# Shaping a minibinder around a lysine on an HxlR family regulator

One lysine stands out on this target, a DNA-binding HxlR family transcriptional regulator from Actinokineospora auranticolor. Set in a largely helical site, it offers both a positive charge to pair with and a long hydrocarbon stem to lean against. Our starting point is a 71-residue minibinder that meets the site with two helices. Nothing here is measured: the structures are computed, and each effect on binding reflects a prediction model's judgement of the interface.

Target sequence: MEEGTPDRPRYRSETDQVGAAQQLMGVLCPTRDVLGRIGDKWTVLVVTALDCDGTLRFTKLRARVGDISQKVLTQALRNLERDGLVARRVHPTVPVTVEYSLTDLGQSLAQVARVIGDWSCRHIDEIVAARAAYDTRVGDGPAGR

Starting binder: GPMTRGEQLREAADEYEAIMRELKQGLADFRRDLAPRLSPEEQARVEAQFDGAELATFLAFVQRARRIFNQ

Co-folded model of the target and the binder:
């Protein structure tokens, strides 16, 4: 590309503050690729159930998630293990016990979702109040006329 | 009667899947029909809006699932 190329080599640096935060969260680098791996509805339910309940055996996890087939759950767990989000532990009991839990990486992903949700719940009333105050000052014509 | 936890999870998961499908369709349509006529900056802005909507949809589903799991 010849003459159409911008002369602004600092284009990335001016967006660094926003882009860096988004990239650090992993959801924007590239968001569709990340959500393509973990954004399947069953995968989200599996991660969330393990975050809420901790370590679970296959049958308990399946029951917790609900109407999921054994084949689909097996594939979701395999994908999650391959991505480093879920750990599979085999205990040499009689009969053999297999348990699933979130890894540190899986826990960090779940924590990001919890933090954003908690922030939203704590601050939604504050945001609504700020909007109302702004609308009163800017739109005081309806009330003040 | 009131919906069971399993029914609530199914409803939440189906809604999530439908919204994500619609967002993916909309992005595909945008890239095919409108993006070739836009500047790189305009295209990037629109694609970021789709990325944000997908993220918001994902996070909302996680929060809804957490509430259902903790009933």
């Amino acid at each position: 590309m010849e003459e159409g190329t911008p002369d602004r080599p600092r284009y990335r640096s001016e967006t660094d503050q926003v882009g860096a935060a988004q990239q650090l969260m992993g959801v924007l680098c590239p968001t569709r690729d990340v959500l393509g791996r973990i954004g399947d509805k069953w995968t989200v339910l599996v991660v969330t159930a393990l975050d809420c309940d901790g370590t679970l055996r296959f049958t308990k996890l399946r029951a917790r998630v609900g109407d999921i087939s054994q084949k689909v759950l097996t594939q979701a767990l395999r994908n999650l293990e391959r991505d480093g989000l879920v750990a599979r532990r085999v205990h040499p009991t009689v009969p053999v016990t297999v348990e699933y839990s979130l890894t540190d990486l899986g826990q960090s992903l779940a924590q990001v979702a919890r933090v954003i949700g908690d922030w939203s719940c704590r601050h939604i009333d504050e945001i609504v109040a700020a909007r109302a105050a702004y609308d009163t000052r800017v739109g005081d014509g309806p009330a003040g006329r | 009667g009131p919906m069971t936890r399993g029914e609530q999870l199914r409803e939440a998961a189906d809604e999530y899947e439908a919204i994500m499908r619609e967002l993916k369709q909309g992005l595909a349509d945008f890239r095919r029909d409108l993006a070739p006529r836009l500047s790189p900056e305009e295209q990037a802005r629109v694609e970021a809006q789709f990325d944000g909507a997908e993220l918001a949809t994902f996070l909302a589903f996680v929060q809804r699932a957490r509430r259902i799991f903790n009933q």

The lysine is the target's Lys41. Every replacement below is made in the binder, and each mutant is built from and compared with the current lead, initially the starting design.

## The end of helix 2 and the residues around Lys41

What happens with Arg10 to Tyr and Phe69 to Val? The pair is predicted to be very harmful. In the lead, Arg10 only grazes the target's Asp67, while Phe69 nestles among target residues Leu45, Thr48, Ala49, Cys52 and Arg64. Valine may be too short for that space, but the mutant has no reliable pose to check.

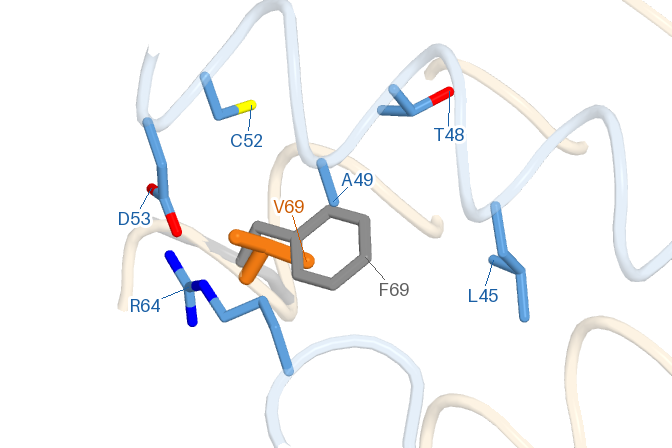
Phe69 to Val, overlaid on the lead's pose near target Leu45, Thr48 and Arg64, with the old side chain gray, the new one orange and target residues blue. Only one of the repeated predictions is pictured each time, with dashes for its possible hydrogen bonds; the text counts only contacts that most of the models share.

How does Phe69 to Val fare alongside Asp14 to Glu? The modelled interaction gets much weaker, and the binder again cannot be placed with confidence. Asp14 normally forms a salt bridge with target Lys41, and glutamate keeps the charge but changes its reach. Val69 is the shared suspect, though neither mutant tests it alone.

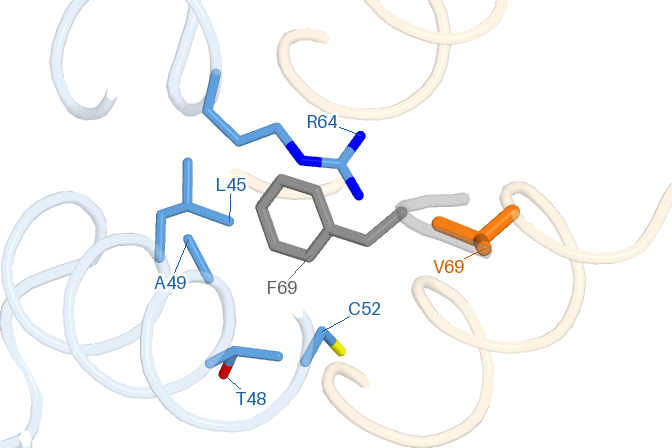
Phe69 to Val, overlaid on the lead's pose beside target Leu45, Ala49 and Cys52.

What about Glu47 to Gln with Phe61 to Tyr? The prediction is severe harm, with no trustworthy pose. Glutamine gives up the charge that pairs Glu47 with the target's Arg32. Tyrosine brings a hydroxyl to the mostly greasy spot where Phe61 meets target Lys41, Val44 and Leu45. Either could be costly.

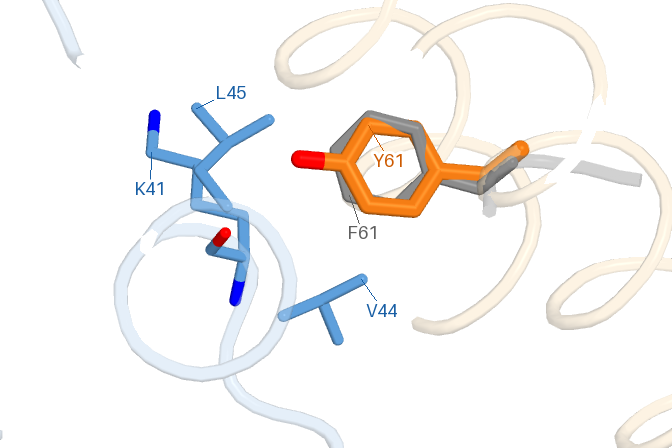
Phe61 to Tyr, overlaid on the lead's pose with target Lys41, Val44 and Leu45.

Do Ala13 to Thr and Glu17 to Gln make a difference? They weaken the modelled interaction sharply. Both original residues rest against target Lys41, and Glu17 also pairs with its charge. Added bulk and a neutralized acid might unsettle this cluster, although the mutant's position is too uncertain to tell.

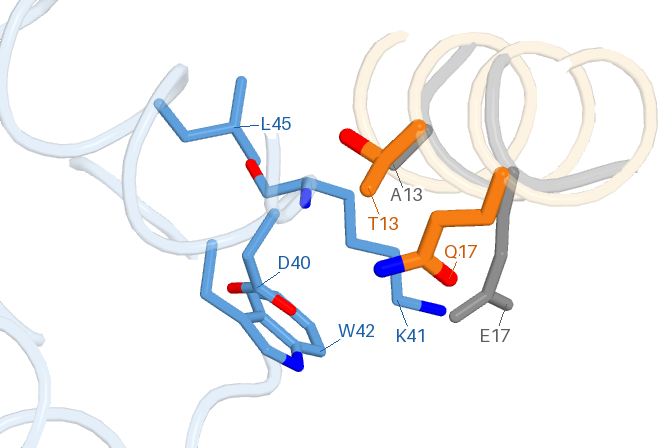
Ala13 to Thr and Glu17 to Gln, overlaid on the lead's pose around target Lys41.

## The middle of helix 2

Where do Asp51 to Trp and Gln63 to Met take the design? Together they are predicted to be harmful. Trp51 spreads across target Leu28, Thr31, Arg32 and Leu35, but gives up the salt bridge to Arg32. Met63 hardly reaches target Ala113, whose backbone Gln63 had hydrogen bonded. The extra packing, including some gained elsewhere, apparently fails to repay the lost polar links.

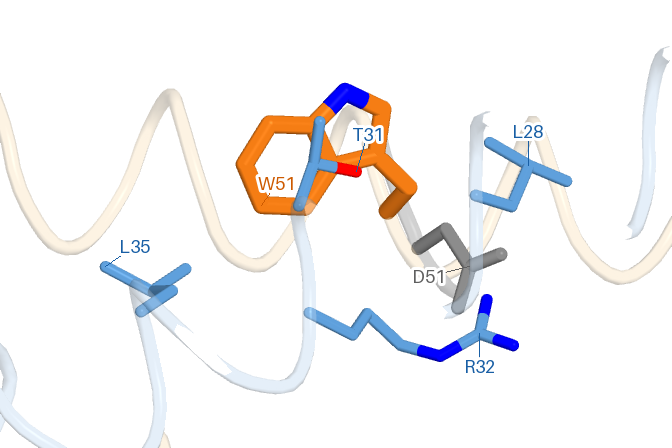
Asp51 to Trp beside target Leu28, Thr31, Arg32 and Leu35.

And Glu54 to Met with Phe58 to Trp? The modelled interaction gets stronger, making this mutant the current lead. Phe58 lay against target Leu35 and Val44. Trp58 keeps Leu35, reaches target Ile38 and Leu109, and hydrogen bonds to the Ile38 backbone, something a phenyl ring cannot do. Position 54 makes only glancing contact before and after, so tryptophan is the likelier contributor. Meanwhile, the binder's Phe69 slips off target Leu45.

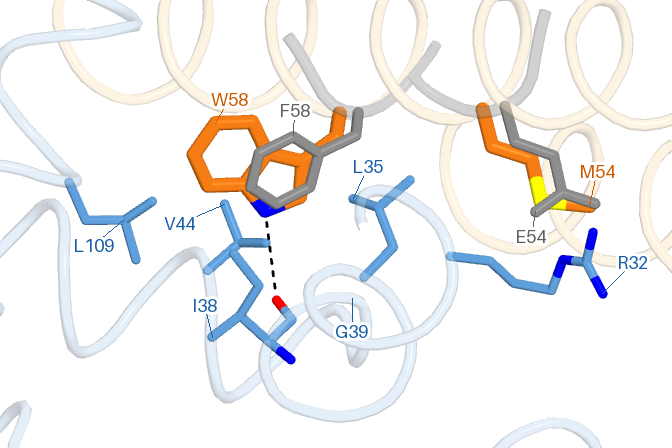
Phe58 to Trp and Glu54 to Met, with target Leu35, Ile38, Val44 and Leu109.

## The rings at positions 16, 61 and 69

What comes of Tyr16 to Trp plus Phe69 to Tyr? This combination is predicted to be very harmful and yields no dependable pose. Tyr16 covers target Gly39 and Lys41 and hydrogen bonds to the Gly39 backbone. Tryptophan would alter both that shape and the bonding geometry, while Tyr69 adds a polar tip to a well-packed ring.

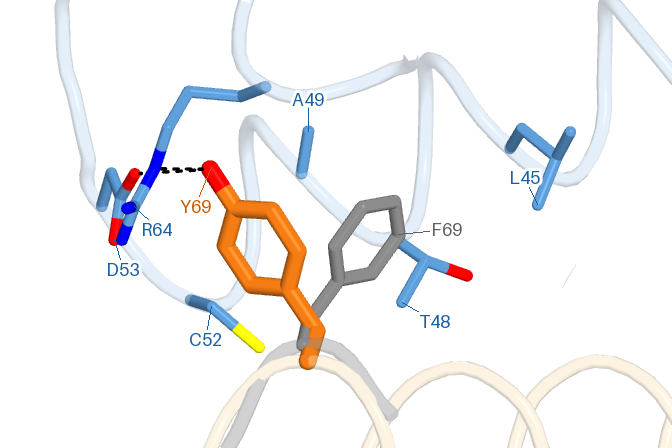
Phe69 to Tyr among target Thr48, Ala49, Cys52 and Arg64.

How about Tyr16 to Leu with Leu59 to Met? The modelled interaction becomes far weaker, with no convincing placement. A leucine side chain cannot hydrogen bond to target Gly39. Methionine is a milder, more flexible stand-in where Leu59 meets target Val112 and Ala113, but its share of the loss is unknown.

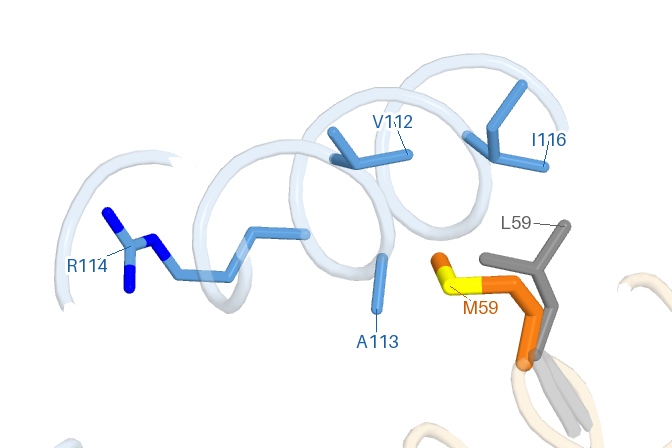
Leu59 to Met, overlaid on the lead's pose near target Val112, Ala113 and Ile116.

What do Asp14 to Arg and Phe69 to Leu do? They are predicted to do substantial harm. Leu69 retains the ring's contacts, including the backbone hydrogen bond to target Arg64. Arg14, however, loses the salt bridge to target Lys41 and finds no lasting partner. Charge reversal is a plausible cause, though the binder's Arg66 also leaves target Thr48, and leucine may fill its space less well.

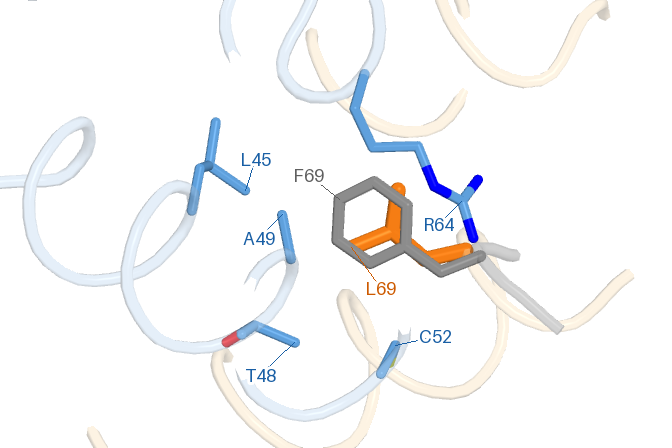
Phe69 to Leu with target Thr48, Ala49, Cys52 and Arg64.

What if Ala13 to Glu accompanies Phe69 to Tyr? Predicted harm is again large, and the pose is unresolved. An acid near target Lys41 sounds attractive, but Ala13 sits directly against that lysine and may leave little room. Tyr69 could equally be responsible.

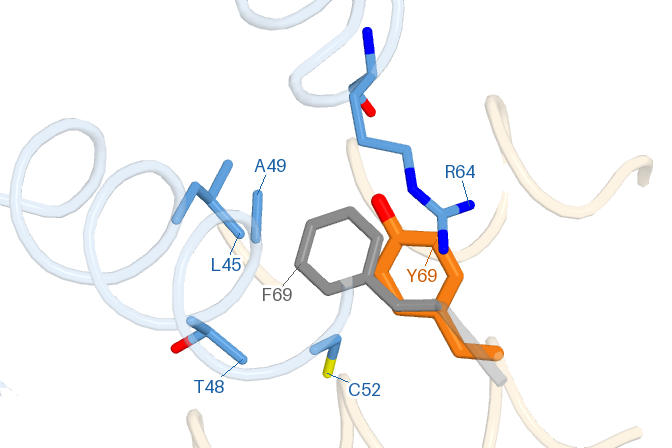
Phe69 to Tyr, overlaid on the lead's pose beside target Leu45, Thr48 and Cys52.

How do Phe61 to Tyr and Ala65 to Asn turn out? The modelled interaction gets weaker. Tyr61 gains a hydrogen bond to the backbone of target Lys41 but loses target Leu45, which the binder's Asn65 and Phe69 now touch. The salt bridge from binder Asp14 to Lys41 also disappears. The new bond seems to come at the expense of the surrounding fit.

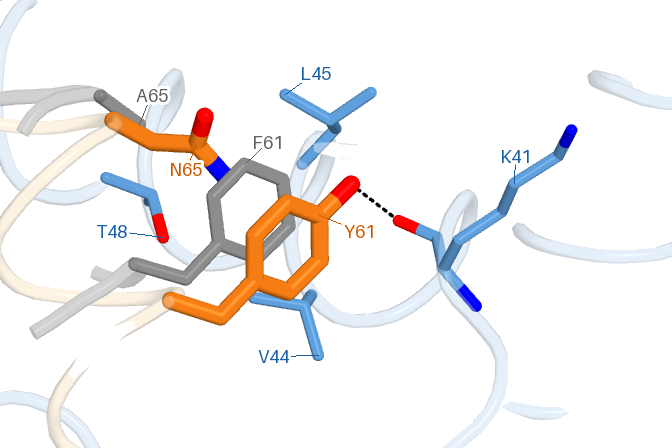
Phe61 to Tyr and Ala65 to Asn, with target Lys41, Val44, Leu45 and Thr48.

## Around the target's Arg32 and Thr48

What follows from Arg31 to Glu and Asn70 to Arg? The pair is predicted to be helpful and becomes the current lead, keeping Met54 and Trp58. Arg31 held a positive charge close to the target's Arg32, whereas Glu31 forms a salt bridge there, and the binder's Glu47 loses its own. Arg70 also settles against target Cys52, which Asn70 only brushed. Relieving repulsion is an appealing explanation, but both replacements may contribute.

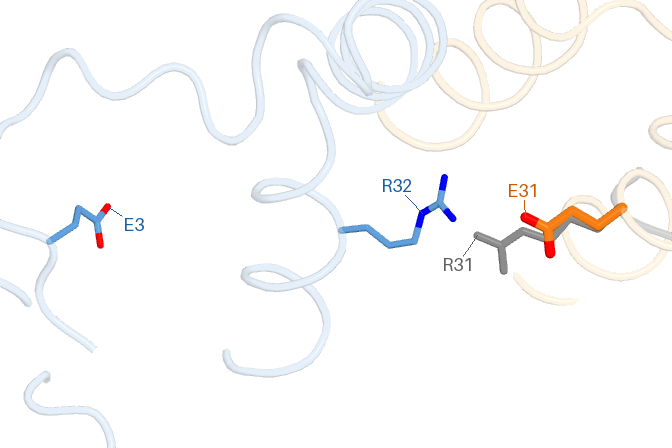
Arg31 to Glu with target Arg32 and Glu3.

What is the effect of Leu27 to Ala and Ala65 to Tyr? The modelled interaction weakens drastically, leaving no credible pose. Alanine shortens a side chain that supported target Arg32, and tyrosine puts a large ring where a methyl group met target Thr48. A gap, a clash or both could be at work.

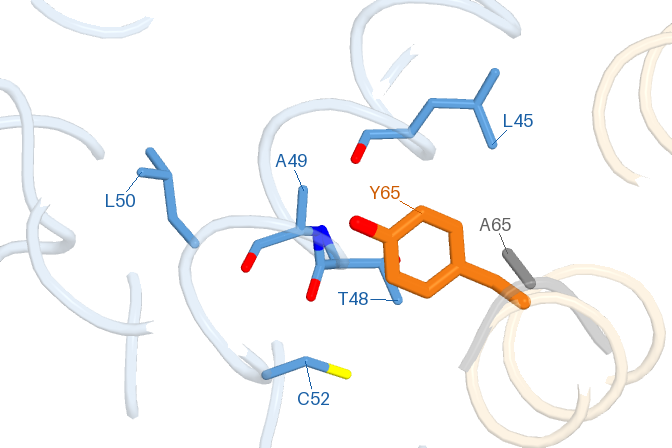
Ala65 to Tyr, overlaid on the lead's pose near target Leu45, Thr48 and Ala49.

And Tyr16 to Ser together with Val62 to Leu? These are predicted to be highly harmful, and the binder's placement is uncertain. Serine keeps a hydroxyl but probably lacks the reach to stand in for tyrosine at target Gly39. Leucine may also crowd the space Val62 occupies between target Val44 and Ala113.

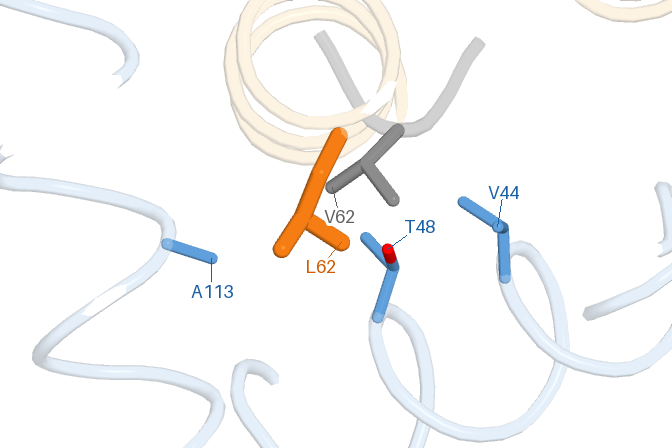
Val62 to Leu beside target Val44, Thr48 and Ala113.

What about Pro40 to Lys and Glu47 to Ser? They are predicted to be harmless but bring no clear gain, so the lead stays. Position 40 has no stable target contact either way, and both Glu47 and Ser47 merely skim target Arg32. With the binder's Glu31 and Asp51 pairing with that arginine, Glu47 appears dispensable.

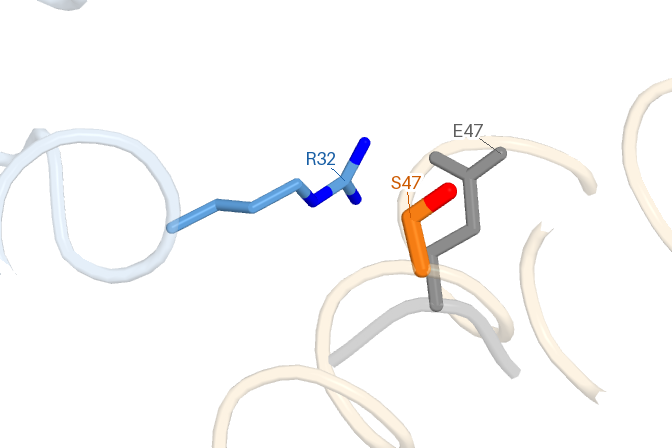
Glu47 to Ser near target Arg32.

## The target's Ala113 and the charged rim

How does the design respond to Arg5 to Gln and Gln63 to Lys? Its modelled interaction gets much weaker. Gln5 trades a like-charge encounter with target Arg64 for a hydrogen bond, which looks favorable. Lys63, though, touches target Cys121 and abandons the hydrogen bond to the Ala113 backbone. Met63 lost that bond too, suggesting that it matters.

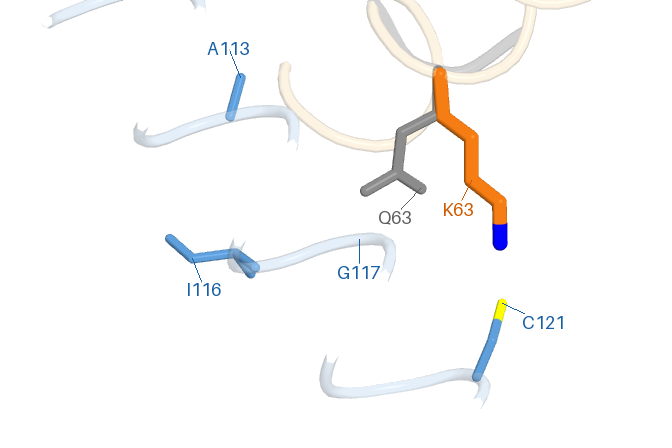
Gln63 to Lys with target Ala113, Gly117 and Cys121.

What changes with Arg10 to Glu and Val62 to Ile? The predicted effect is strongly harmful. In the current lead, Arg10 forms a salt bridge with the target's Asp67, while Glu10 has no steady contact. Ile62 keeps target Ala113 but loses Val44. The binder's Trp58 also leaves Val44 and its Arg70 leaves target Cys52, hinting at a wider shift that a regained bridge from binder Glu47 to target Arg32 does not offset.

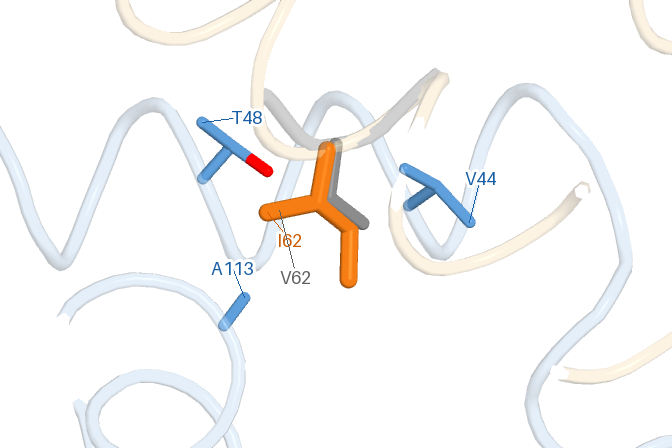
Val62 to Ile beside target Val44, Thr48 and Ala113.

Where do Asp14 to Glu and Asp51 to Asn lead? They weaken the modelled interaction. Glu14 no longer holds target Lys41 despite keeping its charge, and neutral Asn51 gives up the salt bridge to target Arg32, making only faint contact. Length seems to matter at position 14 and charge at 51, though the effects cannot be separated.

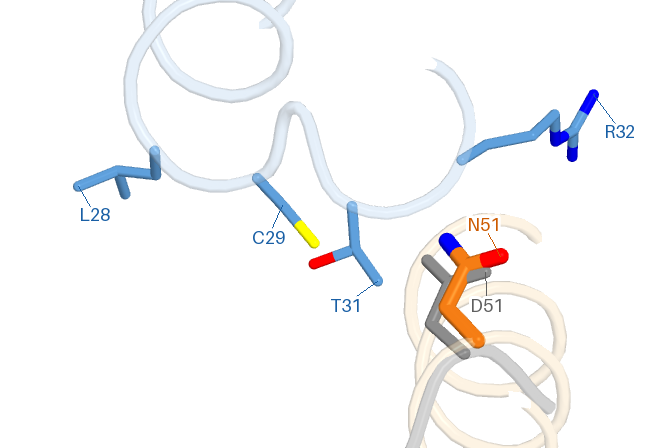
Asp51 to Asn near target Leu28, Thr31 and Arg32.

## What this target wants from a binder

The best design carries Arg31 to Glu, Glu54 to Met, Phe58 to Trp and Asn70 to Arg. Its interface is confidently predicted, and its modelled interaction is stronger than the starting design's.

Final binder: GPMTRGEQLREAADEYEAIMRELKQGLADFERDLAPRLSPEEQARVEAQFDGAMLATWLAFVQRARRIFRQ

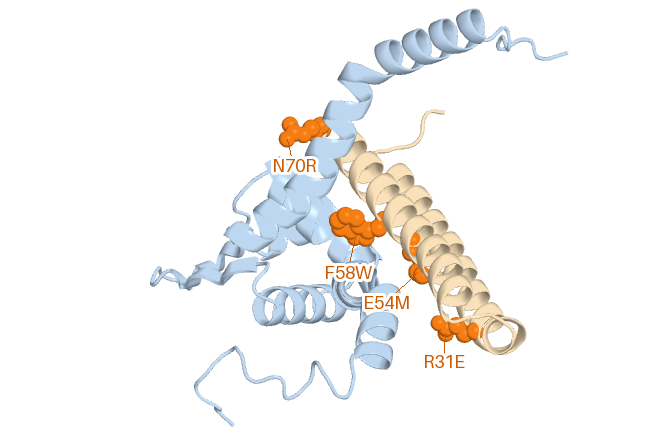
The whole final complex, with the target pale blue, the binder pale orange and side chains that differ from the start as orange spheres.

Since all replacements came in pairs, preferences at single positions remain inferences. The predictions favor an aromatic core on binder helix 2: Trp58 packing on target Leu35, Ile38 and Leu109 and bonding to the Ile38 backbone, Phe61 over target Val44 and Leu45, and Phe69 between target Thr48, Cys52 and Arg64. Binder Tyr16 and Gln63 add hydrogen bonds to the target backbone at Gly39 and Ala113.

Around that core, the predictions favor complementary charges: binder Asp14 and Glu17 for target Lys41, binder Glu31 and Asp51 for target Arg32, and binder Arg10 for target Asp67. They argue against enlarging the binder's Ala13, Val62 or Ala65, swapping its rings at 16, 61 or 69, or trading these salt bridges and backbone hydrogen bonds for extra packing.